# Substitutions in a minibinder against a HicB-like antitoxin

The starting design was a 90-residue minibinder that laid its second and third helices against the target, a HicB-like antitoxin domain-containing protein from Companilactobacillus.

Target sequence: MKLIYPIVITQTADKAVPYLVEIPDFNGKTQGTSIFNAIQMARDYINLKVTDLEDNHKPIPDSNYYLPSINKPDIATLIDVDTTKYSKFE

Starting design: SNKAIRDAFLKAAEQGDIDDDDLTQIVQKFAPPERRRPIHRKLKAAFREIKKRLGGRITKEKRAEYLARVLIALVNGEDGQKVLDELLNQ

Structure prediction before any mutation:
């Protein structure tokens, strides 16, 4: 399944995982070591959550193309998620 | 490490009841990427079973301990359900 969701990336004081990622459509968050890793962790987070929703016969949030309002220097971006590519771990 | 997994669950329990977001973040932290999806699926099933069988009859700290022991088993390639069954049946 091919999906699009917004994320917000905020830099924090944590030196080991300095990037907090918010994933509003899932009311979730994750962290990353770089902006690139944060985006990868966000895709991973969404794939885990989608698997759980499907396992429990719950609806998956529709794709969302609208970026939330943010304050500089935070980052808002859209990410692409393909849940069929994630199946290689099973 | 086993101590790091236990500490992560106890810290989450101190900040409130452990929820789906906590489980997903902890799995992202400790499960190897190639086994993360099946480990997350099994840990989520264990979480639901603990809530169903015990509910409020155990403390948040004891629930965190049970989840930690299940995840430790799963990360080590062991049978997490067997560990859970032993915990639930004394």
């Amino acid at each position: 399944m091919k999906l699009i969701y917004p994320i917000v990336i905020t830099q924090t004081a944590d030196k080991a995982v300095p990037y907090l990622v918010e994933i509003p459509d899932f009311n979730g968050k994750t962290q990353g070591t770089s902006i690139f890793n944060a985006i990868q962790m966000a895709r991973d987070y969404i794939n885990l959550k989608v698997t759980d929703l499907e396992d429990n016969h719950k609806p998956i949030p529709d794709s969302n193309y609208y970026l939330p309002s943010i304050n500089k220097p935070d980052i808002a971006t859209l990410i692409d998620v393909d849940t069929t590519k994630y199946s290689k771990f099973e | 490490s086993n101590k790091a997994i236990r500490d992560a669950f106890l810290k989450a329990a101190e900040q409130g009841d452990i929820d789906d977001d906590d489980l997903t973040q902890i799995v992202q932290k400790f499960a190897p990427p190639e086994r993360r999806r099946p480990i997350h699926r099994k840990l989520k099933a264990a979480f639901r079973e603990i809530k169903k069988r015990l509910g409020g009859r155990i403390t948040k700290e004891k629930r965190a301990e049970y989840l930690a022991r299940v995840l430790i088993a799963l990360v080590n390639g062991e049978d997490g359900q067997k560990v859970l069954d032993e915990l639930l049946n004394q």

On binder helix 2, Asp21, Thr24 and Gln28 gathered around target Tyr45, and Gln25 leaned on target Lys29. Helix 3 faced the target's acidic residues, pairing Arg36 with target Asp44, Arg37 with Glu90, Arg41 with Asp55 and Glu90, and both Lys44 and Arg48 with Asp52. All structures and outcomes here were computed rather than measured, so real binding may differ.

## Gln25 to Phe and Arg36 to Glu

Changing Gln25 to Phe and Arg36 to Glu gave a far poorer predicted binder. Phe25 spread across target Lys29, Thr30 and Gln31. Glu36 still touched target Leu48, but put a negative charge beside target Asp44, where arginine had formed a salt bridge. That repulsion seemed the likelier problem, though neither substitution was tested alone.

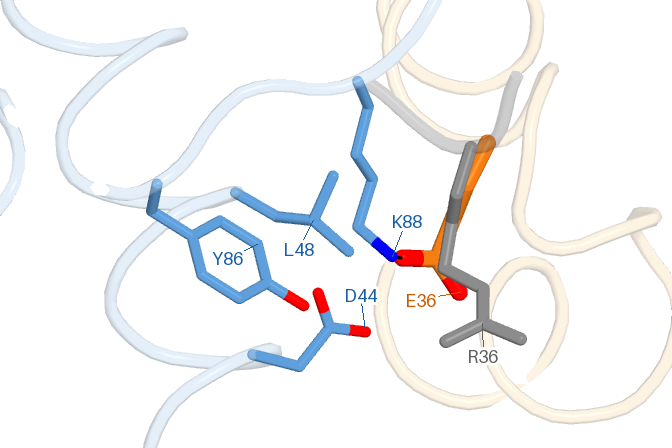
Arg36 to Glu, with the old side chain gray, the new one orange and target residues, including Asp44 and Leu48, blue. Here and below, any dashes link polar atoms that lie close in one sampled model; the discussion ignores those that don't recur across predictions.

## Arg36 to Tyr and Arg48 to Asp

The mutant with Arg36 to Tyr and Arg48 to Asp was a poorer predicted binder than the start. Tyr36 rested against target Asp44 and Leu48 without supplying a charge, and Asp48 gave up the bridge to target Asp52. Binder Gln28 also lost its hydrogen bond to target Asp44.

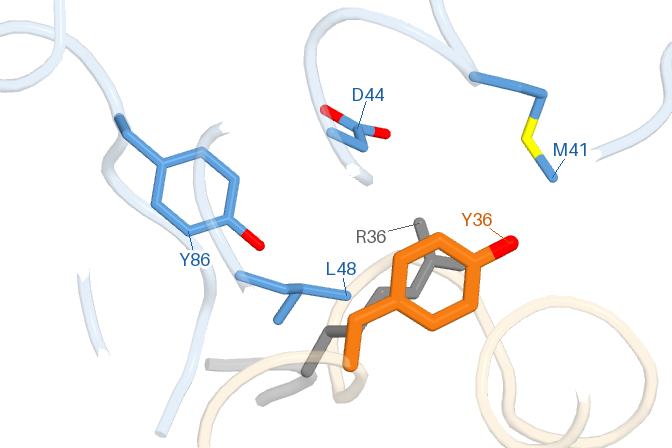
Arg36 to Tyr beside target Met41, Asp44 and Leu48.

## Gln25 to Glu and Gln28 to Tyr

With Gln25 to Glu and Gln28 to Tyr, the design became a much poorer predicted binder and could not be placed reliably. Gln28 had hydrogen-bonded to target Thr30, Asp44 and the backbone of Met41, a network that a bulky ring probably could not reproduce.

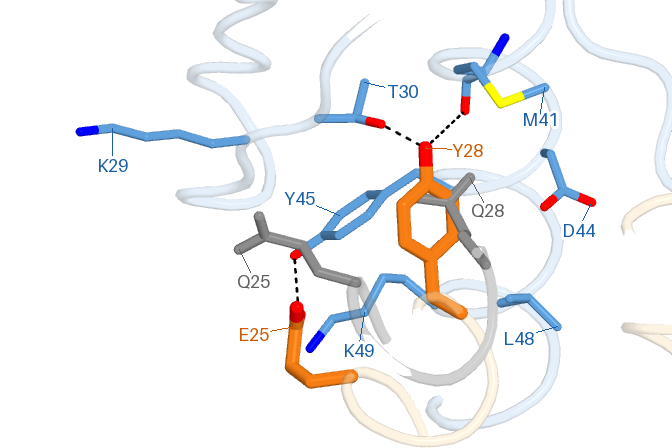
Gln28 to Tyr and Gln25 to Glu near target Lys29, Thr30 and Asp44.

## Arg37 to Asp, Lys44 to Gln and Arg48 to Tyr

Combining Arg37 to Asp, Lys44 to Gln and Arg48 to Tyr produced a far poorer predicted binder, with an uncertain position on the target. The original residues had bridged to target Glu90 and Asp52, so helix 3 presumably lost too much charge complementarity.

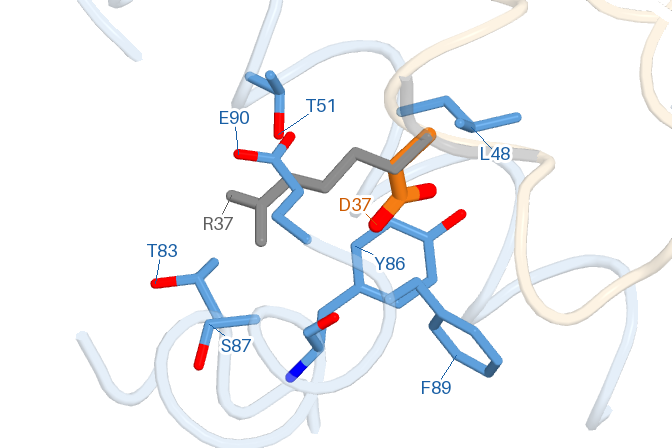
Arg37 to Asp, overlaid on the earlier pose, near target Thr51, Tyr86 and Glu90.

## Gln25 to Ser and Gln28 to Glu

Gln25 to Ser with Gln28 to Glu made a much poorer predicted binder. Ser25 hydrogen-bonded to the backbone of target Lys29, and Glu28 kept the bond to target Thr30. However, a carboxylate cannot donate a hydrogen bond as an amide does, and Glu28 probably repelled target Asp44. Elsewhere, binder Arg37 gained a bridge to target Asp55, while Arg48 lost its own.

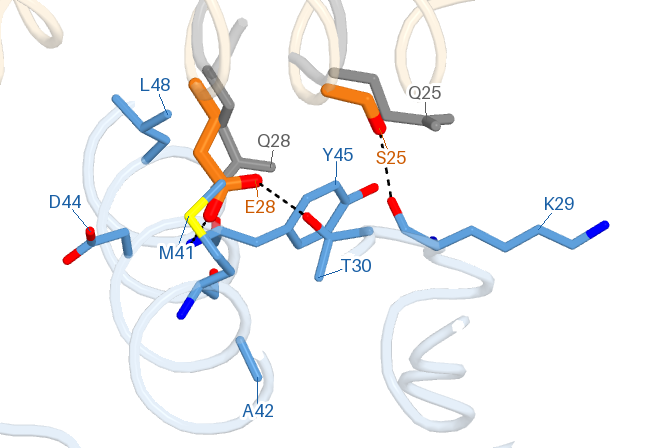
Gln28 to Glu and Gln25 to Ser beside target Lys29, Thr30 and Asp44.

## Gln28 to Phe and Arg37 to Met

The pairing of Gln28 to Phe and Arg37 to Met was a far poorer predicted binder, lacking a dependable binding mode. Nonpolar side chains could replace neither the glutamine's hydrogen bonds nor the arginine's bridge to target Glu90, which may have loosened both helices at once.

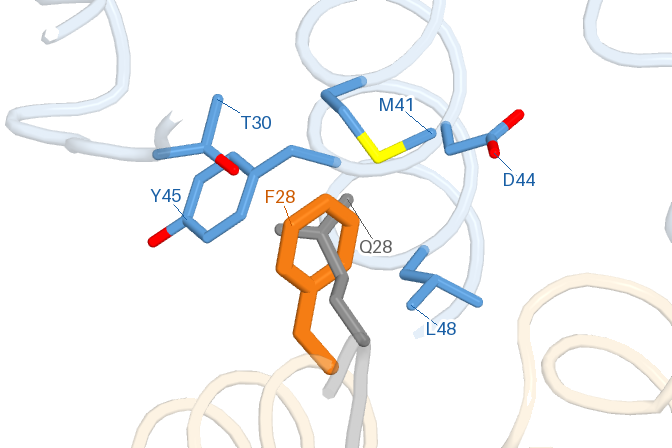
Gln28 to Phe among target Thr30, Met41, Asp44 and Tyr45.

## Arg37 to Asn, Arg41 to Ala and Lys44 to Gln

Changing Arg37 to Asn, Arg41 to Ala and Lys44 to Gln yielded a much poorer predicted binder that did not settle convincingly on the target. The likely cost was leaving target Asp55 and Glu90 without their positive partners. The start remained the working design.

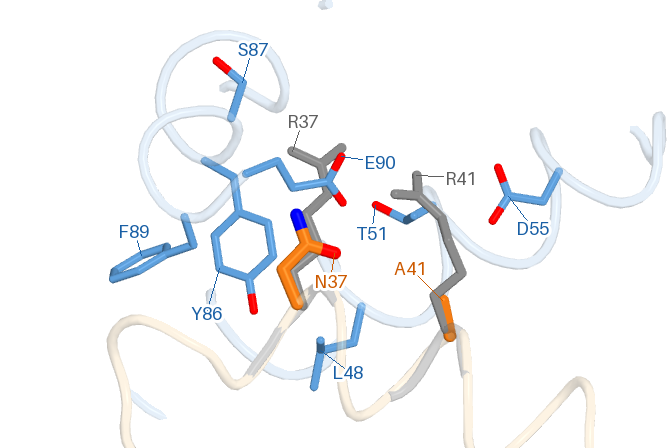
Arg37 to Asn and Arg41 to Ala, overlaid on the earlier pose, near target Asp55 and Glu90.

## Pro33 to Glu, Arg37 to Lys and Ile72 to Gln

The mutant carrying Pro33 to Glu, Arg37 to Lys and Ile72 to Gln was a better predicted binder and became the working design. Lys37 kept the bridge to target Glu90 and the packing against Thr51 and Tyr86, though not the hydrogen bond to Thr51. Pro33, in a loop, had grazed target Phe89, whereas neither Glu33 nor Gln72, on helix 4, made lasting contact. The contacts did not explain the gain.

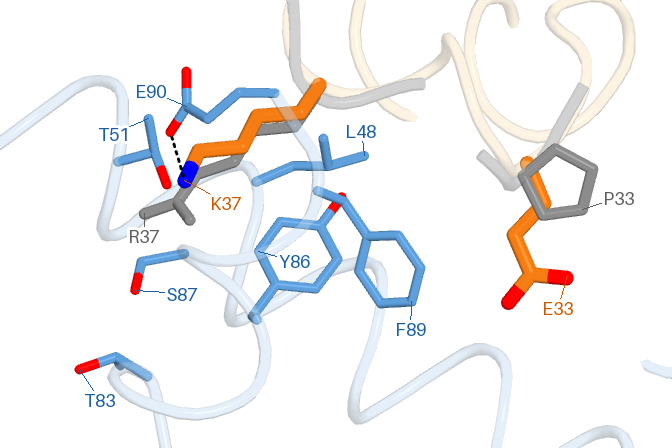
Arg37 to Lys and Pro33 to Glu near target Tyr86, Phe89 and Glu90.

## Gln25 to His, Lys37 to Arg and Arg41 to Trp

Gln25 to His, Lys37 to Arg and Arg41 to Trp together gave a far poorer predicted binder than the new working design. His25 touched target Gln31 instead of Lys29. Trp41 only brushed target Asp55, and the restored Arg37 did not bridge to target Glu90, so lost charge pairing again seemed responsible.

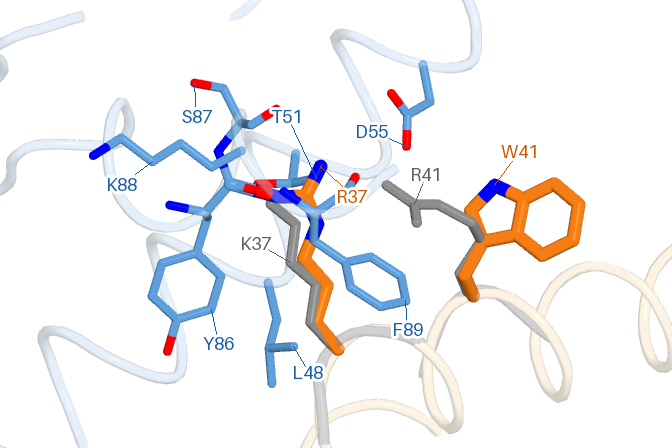
Lys37 to Arg and Arg41 to Trp near target Thr51, Asp55 and Tyr86.

## Gln25 to Ala and Lys44 to Val

Changing Gln25 to Ala and Lys44 to Val gave a better predicted binder, and both were carried forward. Ala25 made only glancing contact with target Lys29 and Tyr45, as did Val44 with target Asp52. Lys44 had bridged to that aspartate but also sat near target Lys49. Removing it may have eased repulsion, and binder Asp21 now formed a salt bridge with target Lys49 while releasing the backbone of target Lys29.

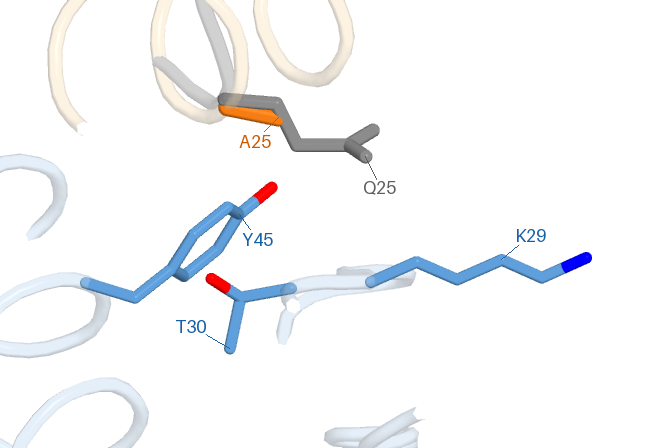
Gln25 to Ala beside target Lys29, Thr30 and Tyr45.

## Phe9 to Ile and Gly16 to Ser

With Phe9 to Ile and Gly16 to Ser, the mutant was a better predicted binder and took over as the working design. Neither position, in helix 1 and a loop respectively, steadily touched the target before or after. Binder Asp21 now used its backbone to hydrogen-bond to target Tyr45. An indirect effect through the binder's fold was possible, but the contacts offered no clear reason.

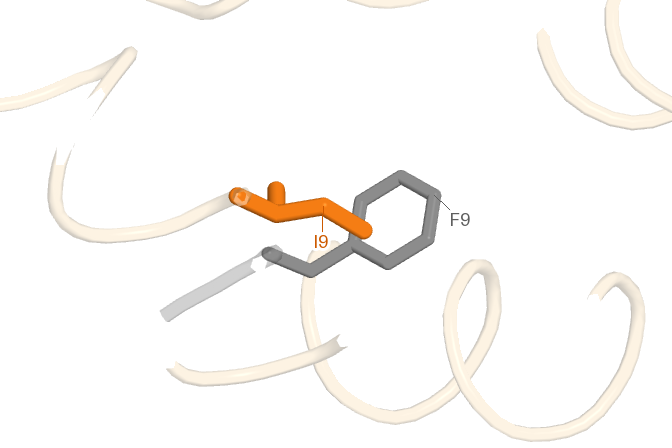
Phe9 to Ile, with no target residue close enough to be drawn.

## Asp20 to Ser and Lys37 to Tyr

Asp20 to Ser with Lys37 to Tyr made a much poorer predicted binder. On helix 2, Ser20 replaced an acid near target Asp52 and hydrogen-bonded to target Lys49, which looked favorable. Tyr37 still lay against target Thr51 and Tyr86, but losing the bridge to Glu90 probably outweighed any benefit.

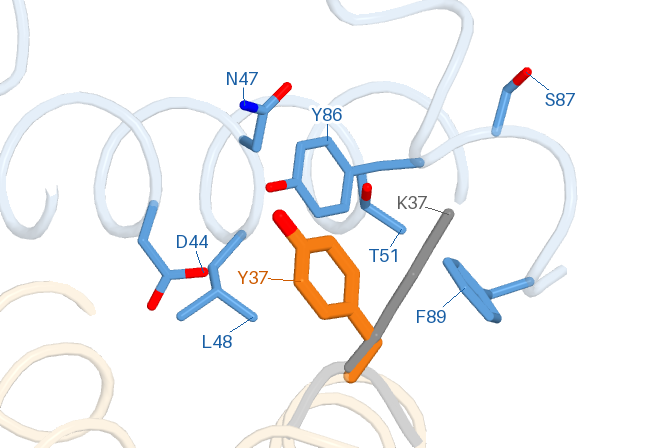
Lys37 to Tyr beside target Leu48, Thr51 and Tyr86.

## Lys37 to Arg, Arg63 to Glu and Gln72 to Ile

The combination of Lys37 to Arg, Arg63 to Glu and Gln72 to Ile was a far poorer predicted binder. Arg37 hydrogen-bonded to the backbone of target Tyr86 instead of pairing with Glu90, suggesting that the placement of the charge mattered. The two helix 4 substitutions made no persistent target contact, but could have contributed indirectly.

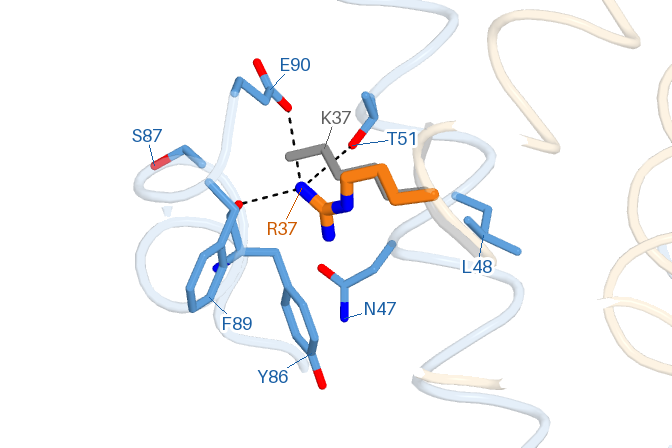
Lys37 to Arg near target Thr51, Tyr86 and Glu90.

## Lys37 to Gln and Arg48 to Ser

Changing Lys37 to Gln and Arg48 to Ser left a much poorer predicted binder. Gln37 touched target Leu48 and hydrogen-bonded to target Thr51, while Ser48 fell out of contact. The neutral hydrogen bond apparently could not make up for the lost bridges to target Glu90 and Asp52.

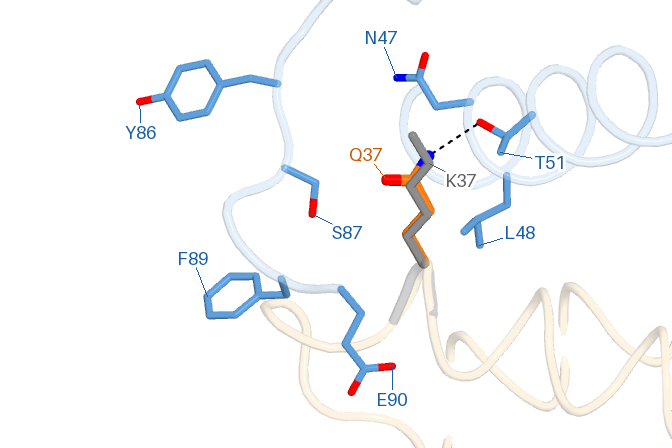
Lys37 to Gln near target Leu48, Thr51 and Glu90.

## Thr24 to Ala and Arg41 to Gln

The mutant with Thr24 to Ala and Arg41 to Gln was a far poorer predicted binder, without a trustworthy placement. Thr24 had nestled against target Tyr45, Leu48 and Lys49, and Arg41 had linked target Asp55 and Glu90. Reduced packing, lost charge or both could have been responsible.

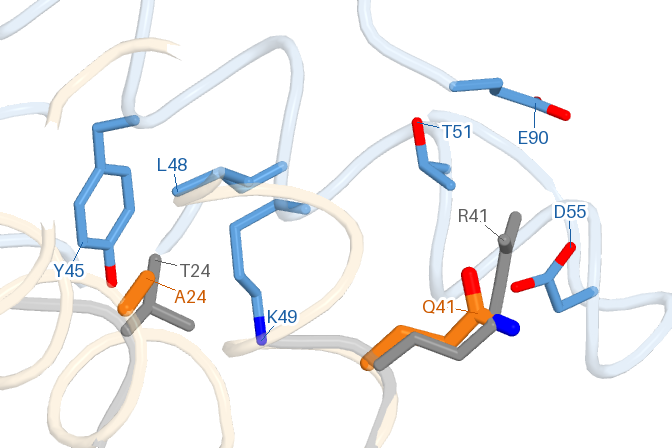
Arg41 to Gln and Thr24 to Ala, overlaid on the earlier pose, near target Tyr45, Asp55 and Glu90.

## Arg36 to Phe and Lys37 to Met

Arg36 to Phe and Lys37 to Met gave a much poorer predicted binder whose orientation was unresolved. Both replacements offered bulk for packing, but neither could pair with target Asp44 or Glu90, which plausibly explained the decline.

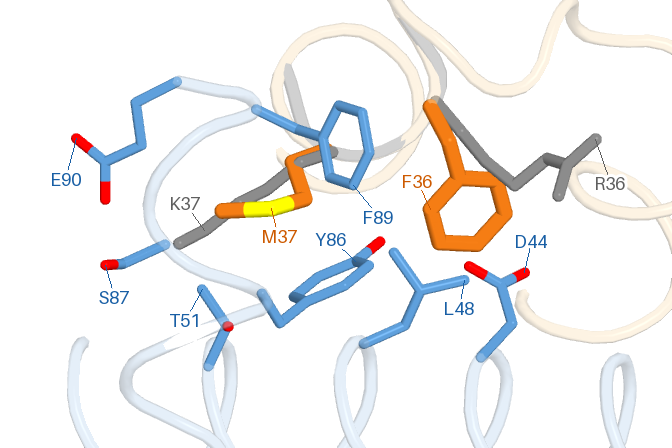
Lys37 to Met and Arg36 to Phe, overlaid on the earlier pose, near target Asp44, Leu48 and Glu90.

## The final design and what the target wants

The best design was the one that added Phe9 to Ile and Gly16 to Ser to the earlier Pro33 to Glu, Arg37 to Lys, Ile72 to Gln, Gln25 to Ala and Lys44 to Val. It was a far better predicted binder than the start, with a confidently modelled interface.

Final design: SNKAIRDAILKAAEQSDIDDDDLTAIVQKFAPEERRKPIHRKLVAAFREIKKRLGGRITKEKRAEYLARVLQALVNGEDGQKVLDELLNQ

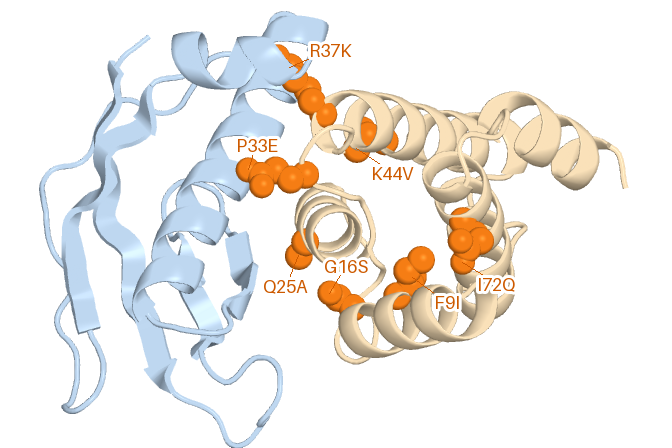
The final complex, with the target pale blue, the binder pale orange and side chains differing from the start as orange spheres.

The predictions favored a basic helix 3, with Arg36 against target Asp44, Lys37 against Glu90, Arg41 between Asp55 and Glu90, and Arg48 against Asp52. On helix 2, they favored an amide at position 28, able to both donate and accept hydrogen bonds. Binder Thr24 and His40 covered target Leu48, and Asp21 paired with target Lys49. Binder positions 25 and 44 accommodated small nonpolar side chains, so not every salt bridge was needed.

Since substitutions always came in groups, these preferences remain inferences. The predictions argued against placing acids beside target Asp44, putting rings at binder position 28, or trading the salt bridges to target Glu90 for packing or neutral hydrogen bonds.